Scientist: A lone cysteine sits among the helix residues of this site on ribonuclease HII from the Patescibacteria group. The target sequence is MFIFPNYKIENELYRQGYRNIAGLDEAGRGAWAGPVVAAAVVLPPKLKIKGLRDSKLLSLKQREELFVVIKKNALAIGVGIVSEKTIDSEGIIGATRRAFLAAAEKIKEQVEYLLVDGIKFFGHYLPTSFYIKGDRKIISIAAASIVAKVTRDCILIDYHKEYPLYGFDQHKGYGTAQHMESLEKHGPCAIHRQSFRPIFELGKERLED

The starting 67-residue minibinder is MKKKFAISFDLDGSASVLPIARALARLLKEGNFDKKSVIKSLESQIKSMSPSDQKVVKRLIKLLKKQ

The two are predicted to dock like this:
């Protein structure tokens, strides 16, 4: 069962007179550590990128190869990176909104329409449409999912060099059994999201002991 | 038609931001984007950034110039 995104939505917008259309998606919303990353990607019309699909359905090697192709061929790429500290102070929904807006803002002069993965959670002065599972349906959102995922994964791999006890190079900050085991043994490090339940619950248990 | 790659940061209060700069420099090492244009875009943003974000951007610019 292979679902591949297509240009149906983009082509309809081209027909309505819009020219440059950005797809938007994020990575890291559910992770226990590190930033949330959003990407906005404008693809040229009729570009065919073999194998482009939702980043979660691709291997690491496939995502990296597609990132190179997207980087080579995209008309514009915007990336917004929002730290764990902002996530803790504003909540994951607010931080994710900031990341999306930041990604779109820096390429705004080249964009006439936003196609965003998910349910509606922000407004914008540009025309904007939200699509649940948009990364499975809309090719520019799928491209954004890859840019966001590759960017965030690369950041967590580099954090592993500074914080090597947690396995960030493997789980990318997500809540695996390995990650929980490391948290129980070593406690959280500086990039852990203190407001997320596994992190603050572990802190309470240690103080009570 | 000028291709554009832009990065925005909100890293206020982050304890460790230099790994982000190193990761981004590695990701931007290859590609069709004009490195000079990327650096110019980053430099235009510095004055409006928090101290933490400025640190990341300054390091990223330094790493890109060495490529």
């Amino acid at each position: 069962m292979f679902i591949f995104p297509n240009y149906k939505i983009e082509n309809e917008l081209y027909r309505q007179g819009y020219r440059n259309i950005a797809g938007l998606d994020e990575a890291g919303r559910g992770a226990w550590a590190g930033p949330v990353v959003a990407a906005a990607v404008v693809l040229p019309p009729k570009l065919k990128i073999k194998g482009l699909r939702d980043s979660k359905l691709l291997s690491l090697k496939q995502r990296e190869e597609l990132f190179v192709v997207i980087k080579k061929n995209a008309l514009a790429i915007g990336v917004g990176i929002v730290s764990e500290k902002t996530i803790d102070s504003e909540g994951i929904i607010g931080a994710t909104r900031r990341a999306f807006l930041a990604a779109a803002e820096k390429i705004k002069e080249q964009v006439e329409y936003l196609l965003v993965d998910g349910i509606k959670f922000f407004g914008h002065y540009l025309p904007t449409s939200f699509y649940i599972k948009g990364d499975r349906k809309i090719i520019s959102i799928a491209a954004a999912s890859i840019v966001a995922k590759v960017t965030r994964d690369c950041i967590l791999i580099d954090y592993h060099k500074e914080y090597p006890l947690y396995g960030f190079d493997q789980h990318k900050g997500y809540g695996t059994a390995q990650h929980m085991e490391s948290l129980e043994k070593h406690g959280p490090c500086a990039i852990h999201r203190q407001s997320f339940r596994p992190i603050f619950e572990l802190g309470k248990e240690r103080l009570e002991d | 038609m000028k291709k554009k790659f832009a990065i925005s940061f909100d890293l206020d209060g982050s304890a460790s931001v230099l790994p982000i700069a190193r990761a981004l420099a590695r990701l931007l090492k290859e590609g069709n984007f004009d490195k000079k244009s990327v650096i110019k875009s980053l430099e235009s943003q510095i004055k409006s950034m928090s101290p933490s974000d400025q640190k990341v951007v300054k390091r990223l610019i330094k790493l890109l110039k060495k490529q």

How do they meet?

Colleague: The binder's strand pairs with the target's strand around Ile77, Val79 and Ile81, and its first helix lies against the target helix bearing that cysteine, Cys154. All structures and binding outcomes here are computed, and none is measured.

Scientist: Suppose the binder's isoleucine 20, in that first helix, goes to leucine. What happens to binding?

Colleague: Predicted binding decreases sharply. Ile20 rests against the target's Ile155 and Tyr159, whereas leucine keeps only Ile155. Both are hydrophobic, so where the side chain branches probably matters.

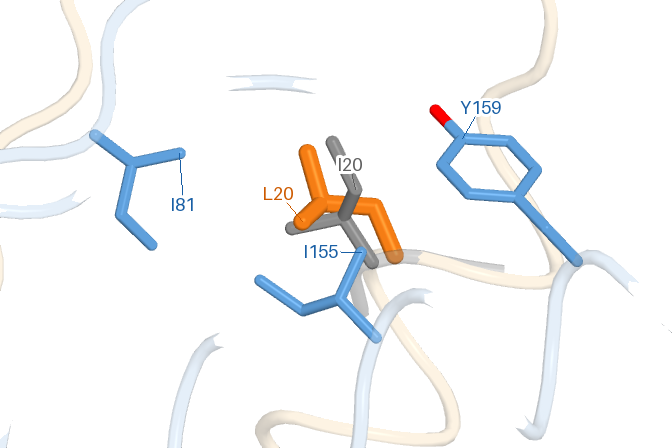
Isoleucine 20 to leucine, with the old side chain gray, the new one orange, and the target's Ile81, Ile155 and Tyr159 blue. Only one of the repeated predictions is pictured each time, with dashes for its possible hydrogen bonds; only those that persist from model to model count as bonds in the text.

Scientist: What does alanine 23 to valine, a turn further along, do to the complex?

Colleague: It greatly weakens the modelled complex. Valine keeps alanine's contacts with the target's Cys154 and Ile155 and adds Asp158, but the binder's Leu27 loses Cys154. The extra bulk may wedge the helices apart.

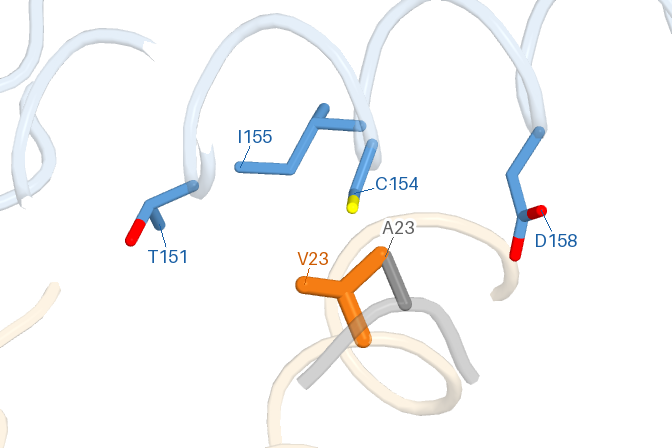
Alanine 23 to valine, beside the target's Cys154, Ile155 and Asp158.

Scientist: Is serine 14 to lysine, in the loop after the strand, better, worse or the same?

Colleague: Worse, by prediction. Serine hydrogen-bonds to the target's Glu84, while lysine only grazes Glu84 and Lys85. A short hydroxyl side chain seems to suit this spot better than a long, charged one.

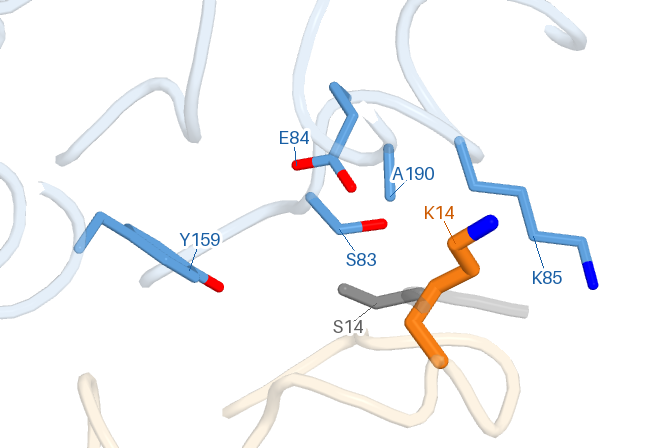
Serine 14 to lysine, near the target's Glu84 and Lys85.

Scientist: Tell me what glutamine 45 to aspartate, in the second helix, does to affinity.

Colleague: It raises predicted affinity, and this candidate becomes the baseline. Glutamine hardly reaches the target's Lys106, but negatively charged aspartate forms a salt bridge with it, which likely explains the gain.

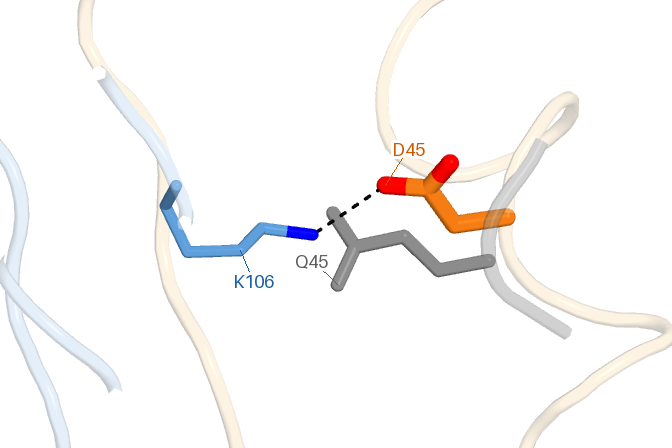
Glutamine 45 to aspartate, with the target's Lys106.

Scientist: After serine 16 to lysine, back in the loop, does binding go down?

Colleague: Yes, predicted binding goes down. Lysine keeps serine's contacts with the target's Tyr159 and Tyr163, and turns a hydrogen bond with Glu162 into a salt bridge. That sounds favorable, but the binder's Leu27 loses Cys154, so the longer side chain may shift the helix.

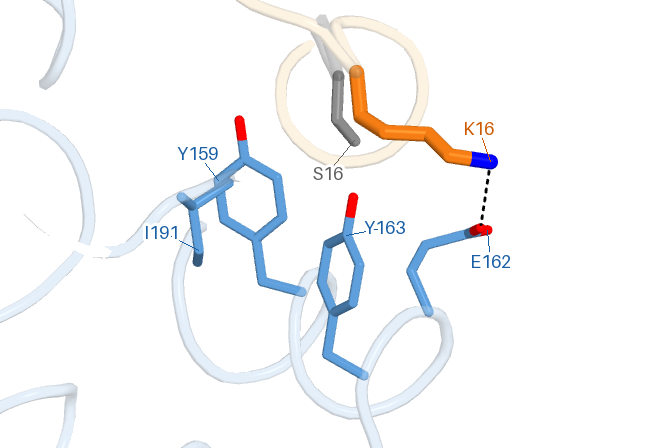
Serine 16 to lysine, among the target's Tyr159, Glu162 and Tyr163.

Scientist: What happens if the strand's phenylalanine 5 goes to valine?

Colleague: Computed binding stays put, and so does the baseline. The ring lies against the target's Lys71, Ile77 and Val79, while valine just brushes Ile77. Backbone pairing may be enough to hold this stretch.

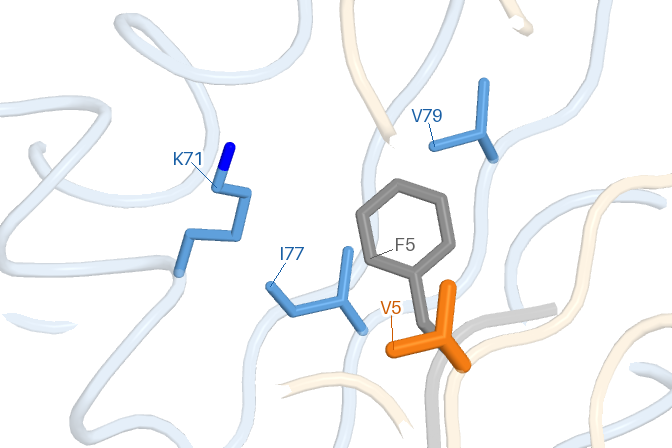
Phenylalanine 5 to valine, facing the target's Lys71, Ile77 and Val79.

Scientist: What does alanine 23 to glycine do to the strength of the complex?

Colleague: Nothing notable in the prediction, so alanine stays. Without the methyl group, contact with the target's Cys154, Ile155 and Asp158 becomes faint. Given valine's result, fitting the space seems more important than filling it.

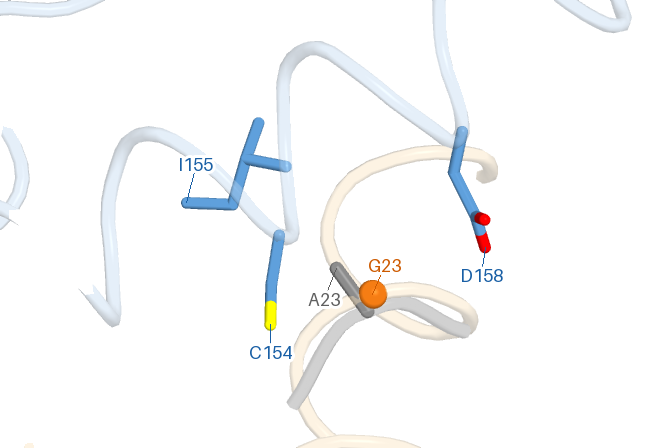
Alanine 23 to glycine, opposite the target's Cys154, Ile155 and Asp158.

Scientist: How does leucine 11 to valine, just past the strand, compare with the baseline?

Colleague: It is predicted to be far worse. Leucine sits against the target's Ser83, which the shorter valine scarcely reaches. The binder's Ser16 also loses the target's Tyr163, suggesting that leucine helps position the loop.

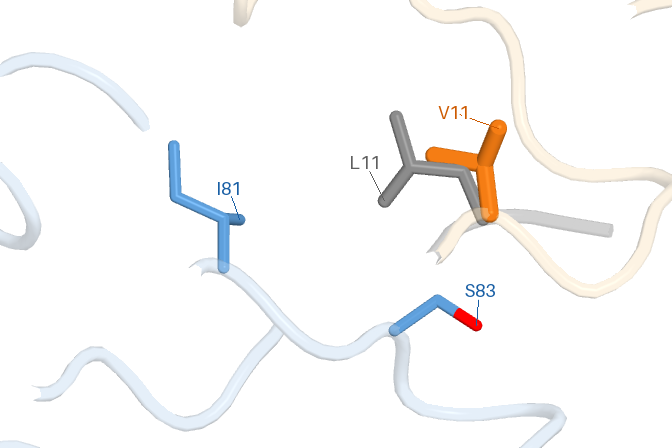
Leucine 11 to valine, near the target's Ile81 and Ser83.

Scientist: And the effect on affinity of arginine 26 to asparagine, in the first helix?

Colleague: Expected affinity is about unchanged, so arginine remains. It forms a salt bridge with the target's Asp158 but also sits near the positive Lys161. Asparagine makes no lasting contact, so losing both attraction and repulsion may roughly cancel.

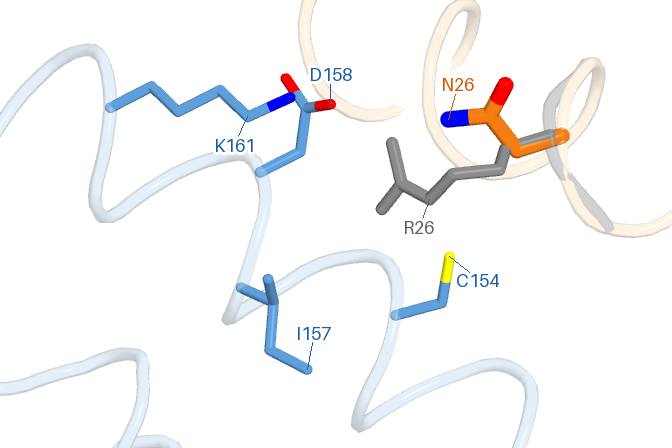
Arginine 26 to asparagine, near the target's Asp158 and Lys161.

Scientist: Does binding drop after glycine 13 to alanine, in the loop?

Colleague: Yes, steeply in the prediction. Glycine only skims the target's Lys85, and alanine has no stable contact. However, the binder's Asp10 loses its hydrogen bond to the target's Thr86, and Ser16 again loses Tyr163. The loop may need a backbone shape that glycine adopts most easily.

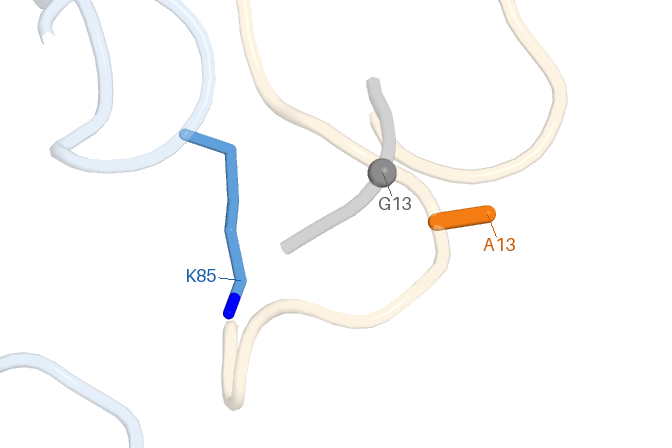
Glycine 13 to alanine, near the target's Lys85.

Scientist: Suppose phenylalanine 33, in the second helix, goes to aspartate. What happens?

Colleague: Predicted binding increases, making this the new baseline, with Asp45 retained. Phenylalanine leans on the target's Lys71, while aspartate holds no steady contact. The binder's Lys3 also moves its hydrogen bond from the target's Lys72 backbone to that of Lys71. These contacts don't explain the gain, though a negative charge near those lysines might help.

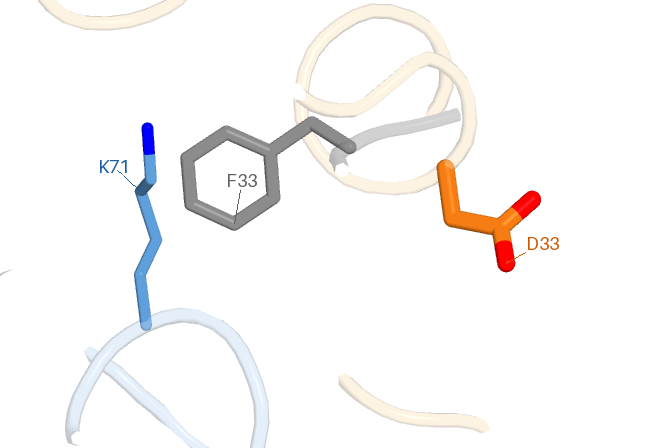
Phenylalanine 33 to aspartate, with the target's Lys71.

Scientist: What does its neighbor's mutation, aspartate 34 to serine, do to the complex?

Colleague: Nothing notable is predicted, so aspartate stays. Either side chain rests against the target's Lys71, suggesting that this contact doesn't depend on charge.

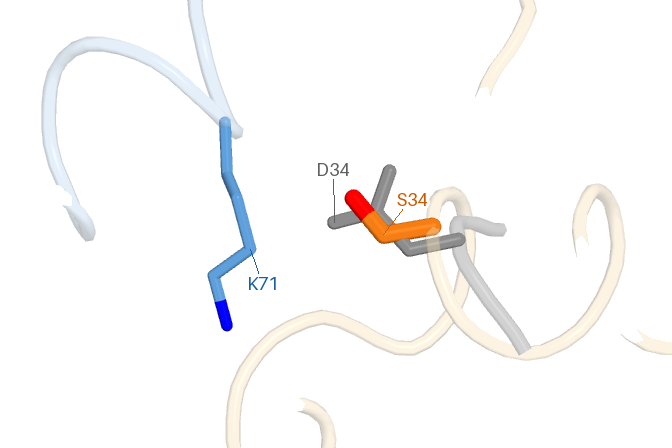
Aspartate 34 to serine, beside the target's Lys71.

Scientist: Is the strand mutation isoleucine 7 to tryptophan better, worse or the same?

Colleague: Far worse, as modelled. Both residues touch the target's Val79, but with tryptophan the binder's Lys4 loses the target's Ile107, and Ser14 loses Glu84. The large ring probably disturbs how the strand and loop sit.

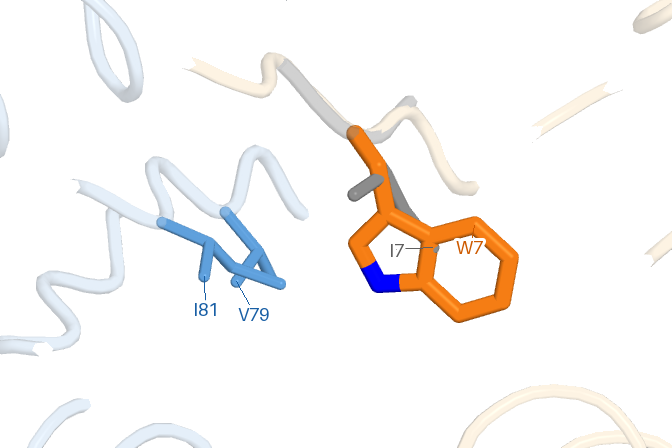
Isoleucine 7 to tryptophan, near the target's Val79 and Ile81.

Scientist: Tell me what leucine 28 to tyrosine, in the first helix, does to affinity.

Colleague: It lowers predicted affinity substantially. Leucine hardly meets the target's Lys71, whereas tyrosine presses against both Lys71 and Phe67. Yet Ser16 loses the target's Tyr163, so accommodating the ring may displace the binder.

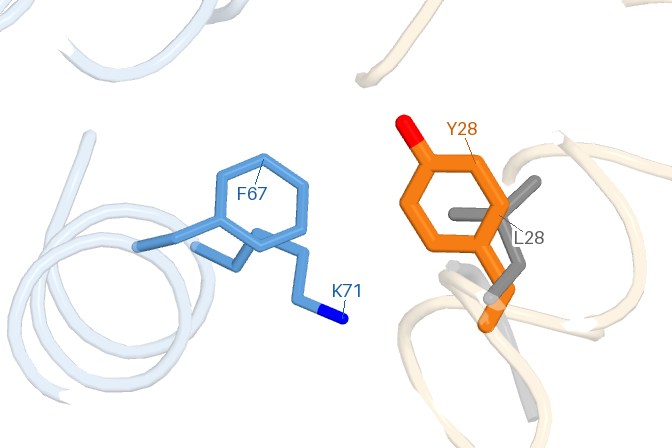
Leucine 28 to tyrosine, beside the target's Phe67 and Lys71.

Scientist: After alanine 23 to isoleucine, does binding go down?

Colleague: Yes, predicted binding falls a long way. Alanine nestles against the target's Cys154, Ile155 and Asp158, but isoleucine yields no reliable binding arrangement to inspect. Along with valine and glycine, that suggests room for only a very small residue.

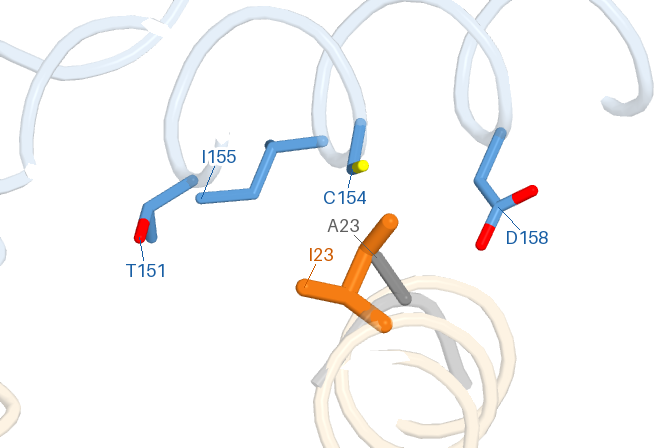
Alanine 23 to isoleucine, with the target's Cys154, Ile155 and Asp158.

Scientist: Which design comes out best overall?

Colleague: The one combining glutamine 45 to aspartate with phenylalanine 33 to aspartate. It is predicted to bind far better than the start, with a confidently modelled interface. Its sequence is MKKKFAISFDLDGSASVLPIARALARLLKEGNDDKKSVIKSLESDIKSMSPSDQKVVKRLIKLLKKQ

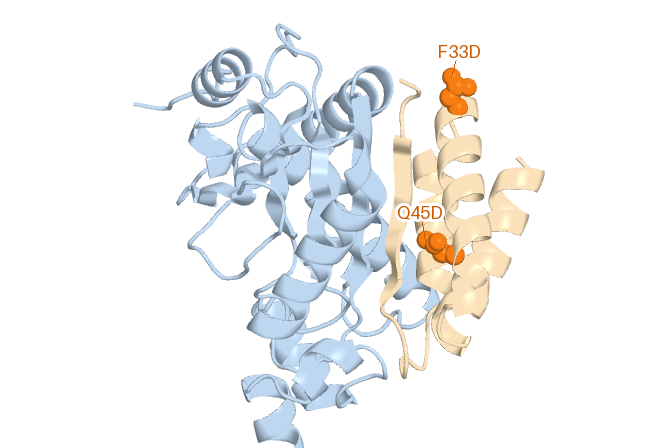
The whole final complex, with the target pale blue, the binder pale orange and the side chains that differ from the start as orange spheres.

Scientist: So what does this target want from a binder?

Colleague: The predictions favor a strand that pairs backbone to backbone along the target's Leu75 to Ser83, with the binder's Asp10 meeting the target's Arg98 and Thr86. In the following loop, they favor Leu11 for reach, Gly13 probably for shape, and serines at 14 and 16. In the first helix, they favor Ile20 against the target's Ile155 and Tyr159, and alanine or glycine at 23, facing Cys154. Aspartate is preferred at 45, opposite the target's Lys106, and at 33, for less clear reasons.

Binder positions 5, 26 and 34 tolerate the smaller residues tried. The predictions argue against lysine at 14 or 16, branched side chains at 23, and large rings at 7 or 28, even where the new residue adds a contact.